A nanobody against a bacterial SpoVG family protein

Target, a bacterial SpoVG family protein: MKVSVKANKLEASSNNVQGLCTVTFGDAFAVKNISIVESKKGGNFVSMPSFKTKTVDEEGNPIFKDIAFPITKEFREKLFAKIMESYESGEAVEFEWE

Starting nanobody (both chains numbered sequentially): QVQLVESGGGLVQPGGSLRLSCAASGFTDDDVYEGWFRQDPGKEREFVAALDWYDGFTAYADSVKGRFTISRDNAKNTLYLQMNNPKPEDTAVYYCARSVSGGLSDWEEEYDYWGQGTQVTVSS

Predicted starting complex, target first:
Amino acid sequence: MKVSVKANKLEASSNNVQGLCTVTFGDAFAVKNISIVESKKGGNFVSMPSFKTKTVDEEGNPIFKDIAFPITKEFREKLFAKIMESYESGEAVEFEWE
Amino acid sequence: QVQLVESGGGLVQPGGSLRLSCAASGFTDDDVYEGWFRQDPGKEREFVAALDWYDGFTAYADSVKGRFTISRDNAKNTLYLQMNNPKPEDTAVYYCARSVSGGLSDWEEEYDYWGQGTQVTVSS
């Protein structure tokens, strides 16, 4: 299955979102609004599109549920690495997943 | 205080059945996902099954598909693993786990809370 990834850097904003990514599966299905987010500990991480639920964790922080996400560790590692590769280069990236 | 407690482990014959339970207490959320993992001594913890509380979505390791069923009883705040037709290679300590946010995952690092484990032994 062909997986296509394109991340775009965002210009300066008031939040910690540094980029947005679209992932397309088999040229037929797209997931948009995948974020590249600046960590408080430094560096960037990938955040899947999500919504804020009505509940909080034991520390009172909002609970977010992803609406699209990699289930397996193997696919998550591959996909997120390709997202960061596209983000850093500014180029579209493709790979095959079986 | 939050707590996950497994029970129902023990000795089972191949081809039999066993049902594991995971009782949750002290949690105030109901939009999380929960899972079962297992571990042999000296090996890394292995994914078994997971259930997303929000919509009932489930995922299974290939090694248990068609034999094990994950489920939840809302009234009892209890997660279950029904183990049908167990095999000797299913012998392990079984752990339940819970994540407070995100999407359902087979990766143990995505889980925030863990039980103490219950031993399942499938006789050879």

All structures were computed, and the effect of each mutation was inferred from them rather than measured.

1. In V100R/L104I/W107D, all in CDR3, V100 had grazed target D57 and I63, L104 had packed against target F69, and W107 against target K73 and R76. The calculation favored this variant, and it was carried forward. R100 rested on target D57, I104 made only light contacts, and D107 kept target K73, while binder G103 lost a backbone hydrogen bond. Better charge matching at 100 and 107 may have outweighed the lost packing.

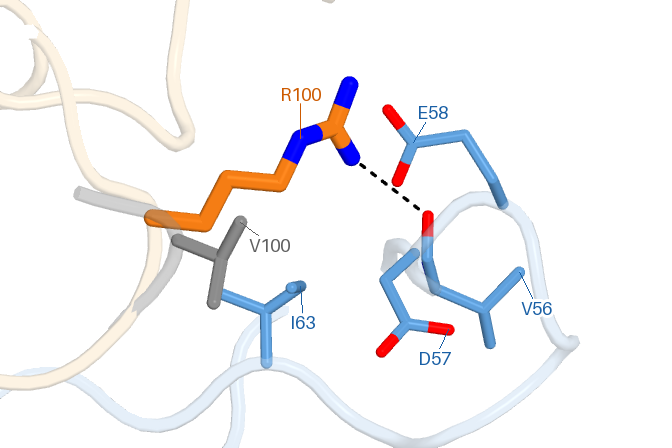
V100R beside target V56, D57, E58 and I63, with the old side chain gray, the new one orange and the target blue. The close-ups each come from a single predicted structure, whose polar contacts are dashed; the text goes by what most predictions agree on, which may be fewer bonds.

2. D52G/F57E/I104Q replaced a CDR2 salt bridge to target K65, CDR2 packing on target I71, and light contacts with target F69, P70 and I71. Computed binding fell far below that of the best design so far. No reliable placement emerged, perhaps because a charge pair and nonpolar surface were removed together.

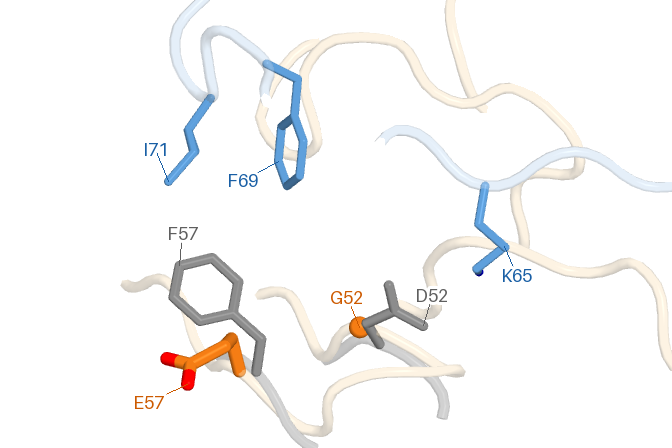
F57E and D52G, overlaid on the earlier pose, with target K65, F69 and I71.

3. A59L/G103N/Y113L changed residues that had brushed the target at I71, at D66 and F69, and at E58, respectively. The predicted effect was strongly negative. The binding mode became uncertain, which such faint contacts do not readily explain.

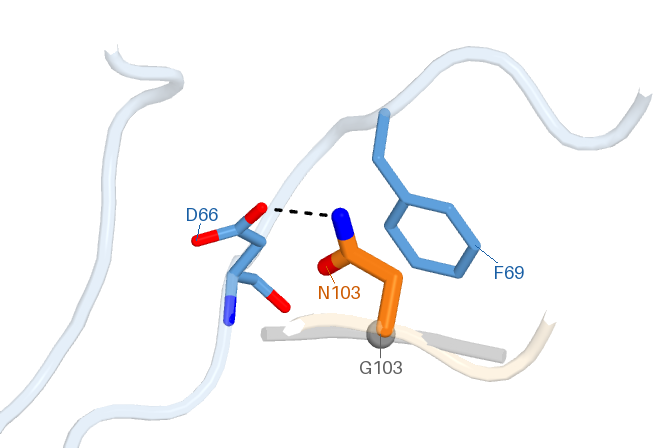
G103N near target D66 and F69.

4. In R100V/I104P/S105G, R100 had rested on target D57, while I104 and S105 had lightly touched target I71. This variant was expected to be a much weaker binder. The model could not place it reliably; proline and glycine may have reshaped CDR3.

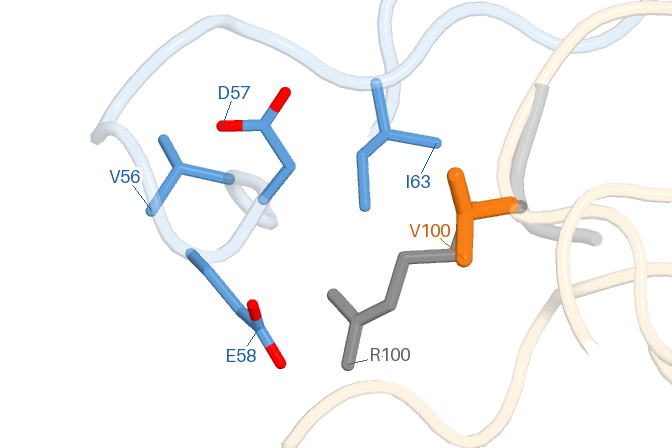
R100V with target V56, D57, E58 and I63.

5. G103T/S105F/D107Y altered light contacts with target D66, F69 and I71, along with the packing of D107 on target K73. It was heavily disfavored. No dependable complex was predicted, possibly because the larger side chains crowded the loop.

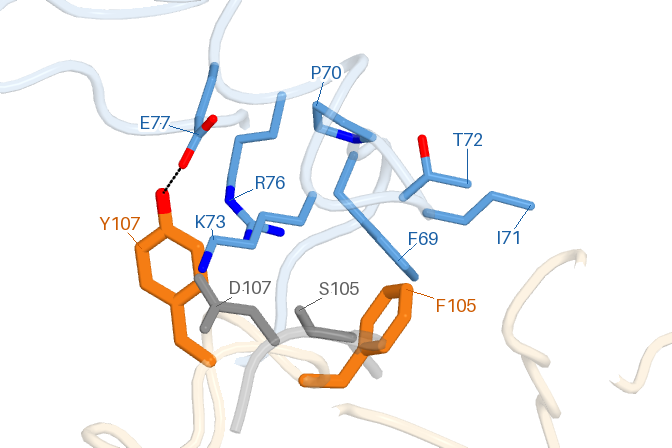
S105F and D107Y along the target stretch F69 to K73, with R76 and E77.

6. Before F57L/R100L/G102F, F57 had packed on target I71, R100 on target D57, and the G102 backbone had hydrogen-bonded to the backbone of target F64 and D66. Computed binding went down sharply. The orientation was unresolved, and a ring at 102 may have disturbed that close backbone pairing.

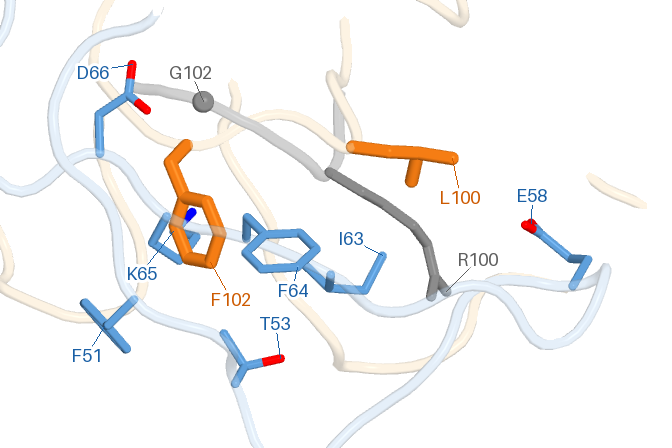
G102F and R100L, overlaid on the earlier pose, near target E58 and I63 to D66.

7. D52Y/S105M/D107Q replaced the aspartates facing target K65 and K73, and a serine at the edge of target I71. The mutations were predicted to be very damaging. No clear pose remained, plausibly reflecting the loss of negative charge opposite the lysines.

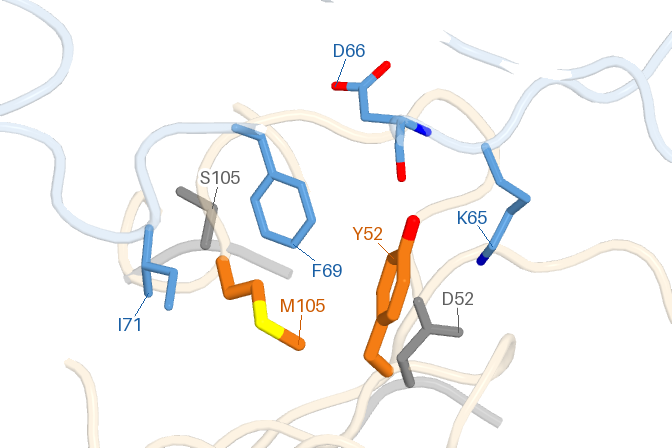
D52Y and S105M, overlaid on the earlier pose, with target K65, D66, F69 and I71.

8. R100V/S101G/D107Y changed residues lying against target D57, lightly against target I63 and F64, and against target K73. The calculation strongly disfavored it. Its placement was uncertain, perhaps because both charges introduced in variant 1 were gone.

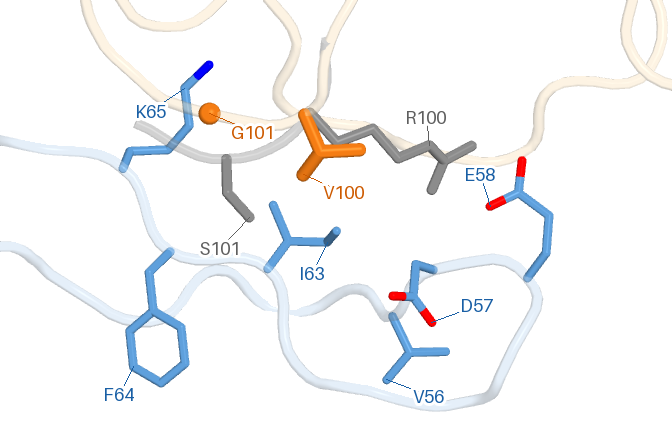
R100V and S101G, overlaid on the earlier pose, near target D57, E58, I63 and F64.

9. R100K/S105M/D107I altered the contacts with target D57, I71 and K73, respectively. A far weaker binder was expected. No trustworthy pose was found despite the retained positive charge at 100, although either accompanying mutation could have been responsible.

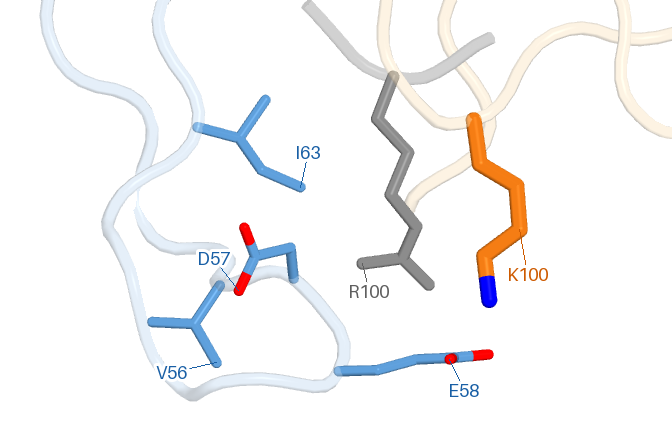
R100K with target V56, D57, E58 and I63.

10. D30N/E34M/Y54S lay in CDR1 and CDR2. D30 had grazed target T55, E34 had no stable contact, and Y54 had packed on target F51 and K65. The predicted effect was strongly positive, and this became the best design so far. S54 hydrogen-bonded to target K65, while N30 and M34 made no lasting contact. Binder R98 and D107 gained salt bridges to target E58 and R76, although G102 lost its bond to target F64. The smaller residue at 54 may have let the loops reseat, but no mutation was tested alone.

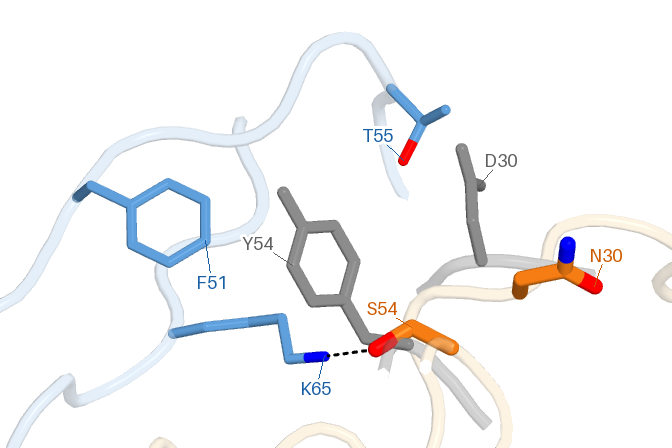
Y54S and D30N with target F51, T55 and K65.

11. R98Y/I104F/D107Q replaced the salt bridges to target E58 and R76, and the isoleucine now packed on target F69 and I71. Computed binding dropped steeply. The pose became unreliable, consistent with those charge pairs helping to anchor CDR3.

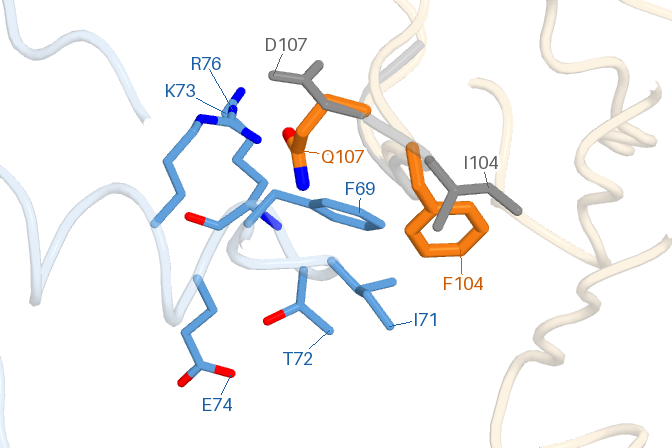
I104F and D107Q, overlaid on the earlier pose, near target F69, I71, K73 and R76.

12. In F27K/I104Y/D107Y, F27 of CDR1 had brushed target E58, I104 had packed on target F69 and I71, and D107 had paired with target R76. The variant was strongly disfavored. Y104 kept the packing and bonded to the target I71 backbone, and Y107 hydrogen-bonded to target R76 and E77. These additions apparently could not offset losing the salt bridge and the backbone bond between binder D106 and target I71.

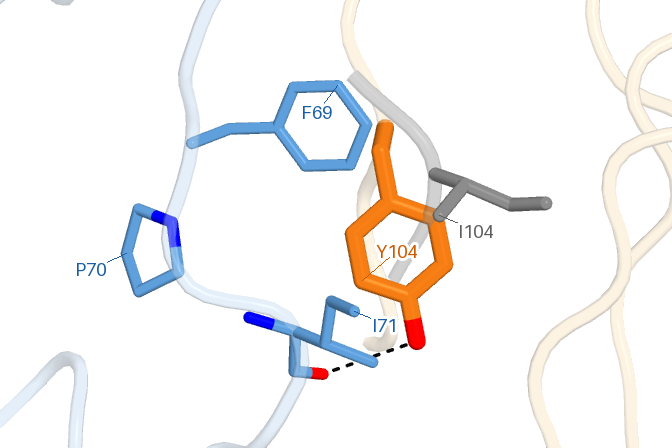
I104Y with target F69, P70 and I71.

13. D52L/I104Y/D106Y changed the partner of target K65, the packing on target F69 and I71, and D106, which had lain on target T72 and bonded to the backbone of target I71 and K73. It was predicted to be highly damaging. No settled arrangement emerged, perhaps because polar anchors in CDR2 and CDR3 were replaced at once.

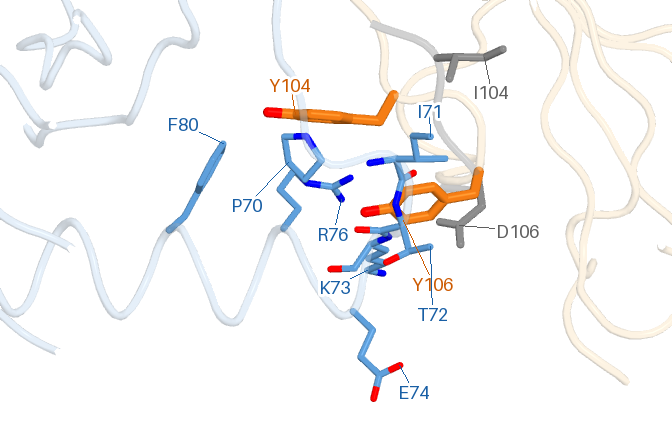
D106Y and I104Y, overlaid on the earlier pose, near target P70 to E74, R76 and F80.

14. S105M/D106L/D107Y replaced the CDR3 segment that had run along target I71, T72, K73 and R76. Much weaker binding was expected. The model could not position it with confidence, suggesting that bulky, uncharged residues suit this basic helix end poorly.

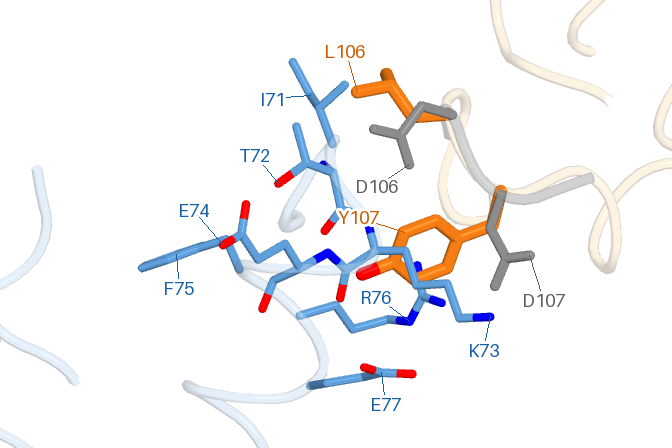
D106L and D107Y, overlaid on the earlier pose, with target I71 to E77.

15. In G103Y/I104N/S105D, I104 had packed on target F69 and I71, while its neighbors had skimmed target D66, F69, I71 and R76. The predicted effect was markedly negative. The binding mode was undefined; asparagine probably covered the hydrophobic patch poorly, and tyrosine may have lacked room.

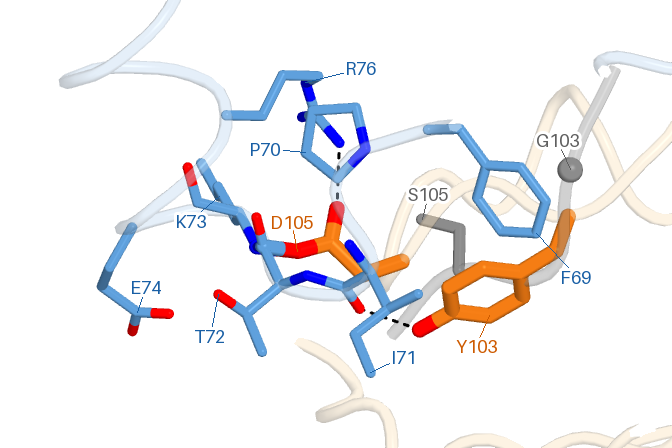
G103Y and S105D near target F69 to E74 and R76.

16. Before D31N/G102R/D107I, D31 of CDR1 had hydrogen-bonded to target T53 and T55, G102 to the target D66 backbone, and D107 had paired with target R76. Computed binding went far down. R102 kept its backbone bond, added a salt bridge to target D66 and hydrogen-bonded to target M48 and S50. However, N31 lost the hydrogen bond to target T53 and I107 lost target R76, which may have mattered more.

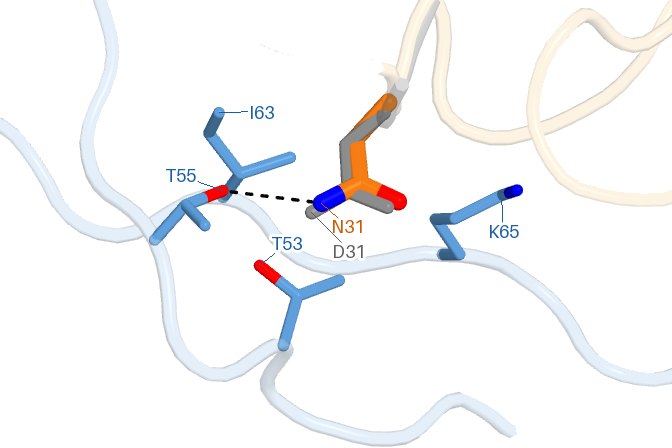
D31N with target T53, T55, I63 and K65.

17. D31H/F57Y/I104M changed the hydrogen-bond partner of target T53 and T55 and the residues covering target F69 and I71. The calculation disfavored it by a wide margin. H31 made no stable contact, Y57 only grazed target I71, and M104 packed on target F69 alone. Binder V2, R98 and R100 also lost contacts with target E58 or D57, suggesting a general loosening.

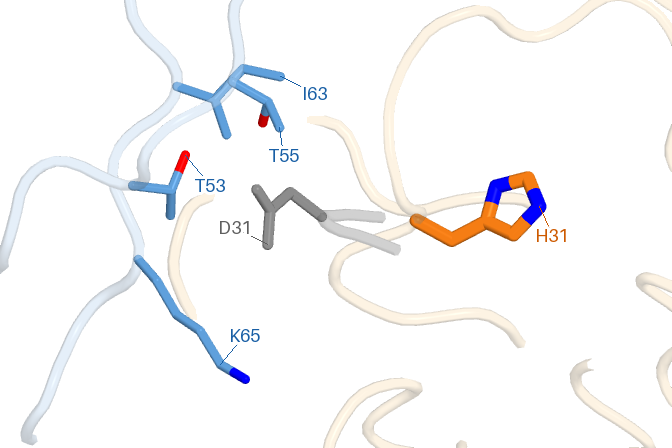
D31H with target T53, T55, I63 and K65.

18. In R100H/D106N/D107E, R100 had packed on target D57 and I63 and paired with target E58, while the aspartates had engaged target I71 to K73 and R76. The variant was expected to bind far more weakly. N106 preserved its contacts and E107 the salt bridge, but H100 retained only target D57. Loss of the arginine's charge and reach was a plausible cause, though not an isolated one.

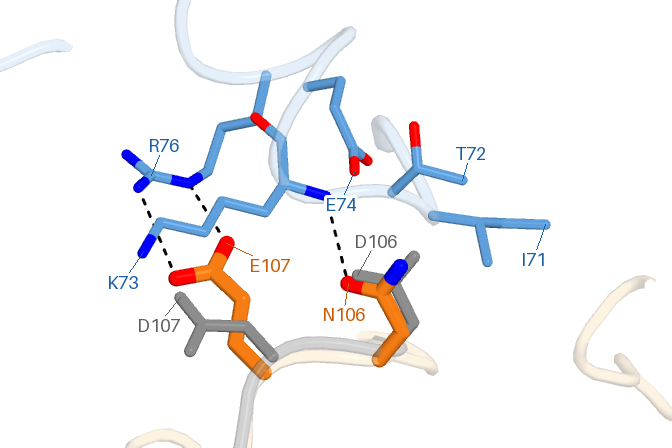
D106N and D107E with target I71 to E74 and R76.

19. F27T/I104V/D107M altered a light contact with target E58, the packing on target F69 and I71, and the salt bridge to target R76. The predicted effect was a large loss. The shorter V104 no longer packed on target I71, and M107 kept only target K73. A new salt bridge from binder R100 to target D57 apparently did not compensate.

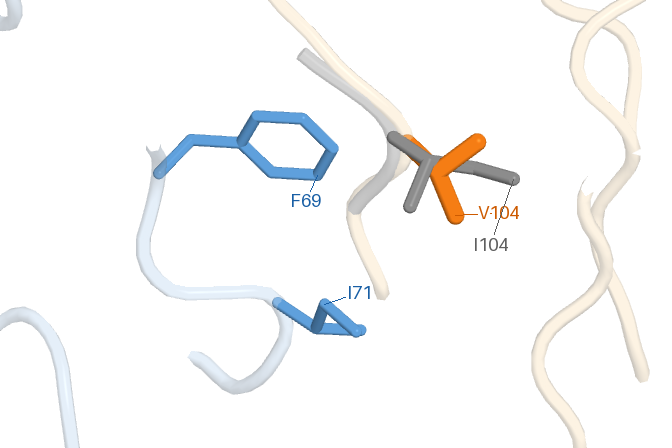
I104V with target F69 and I71.

The best design overall was variant 10, which carried D30N/E34M/Y54S/V100R/L104I/W107D and was predicted to bind far better than the starting nanobody.

Final sequence: QVQLVESGGGLVQPGGSLRLSCAASGFTDNDVYMGWFRQDPGKEREFVAALDWSDGFTAYADSVKGRFTISRDNAKNTLYLQMNNPKPEDTAVYYCARSRSGGISDDEEEYDYWGQGTQVTVSS

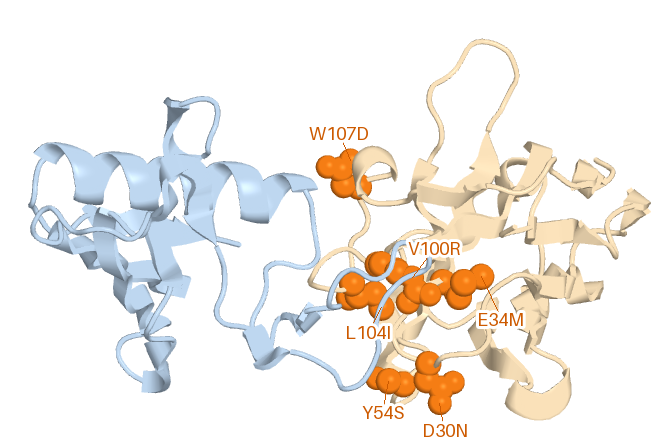
The final complex, with the target pale blue, the binder pale orange and the mutated side chains as orange spheres.

Because mutations always came in groups, preferences at single positions remain inferences. The predictions favored matched charges: binder R98 and R100 against the target's acidic D57/E58 loop, D52 with a small polar S54 at target K65, and D107 at target K73 and R76. Binder D31 supplied hydrogen bonds to target T53 and T55, while F57 and I104 covered the hydrophobic patch at target F69 and I71. Binder G102 and D106 paired with the target backbone at D66 and I71.

The predictions argued against removing these charges, adding bulk at binder positions 102, 103 and 105 to 107, or making the hydrophobic contacts shorter or polar. Extra hydrogen bonds did not rescue computed binding in variants that gave up existing anchors.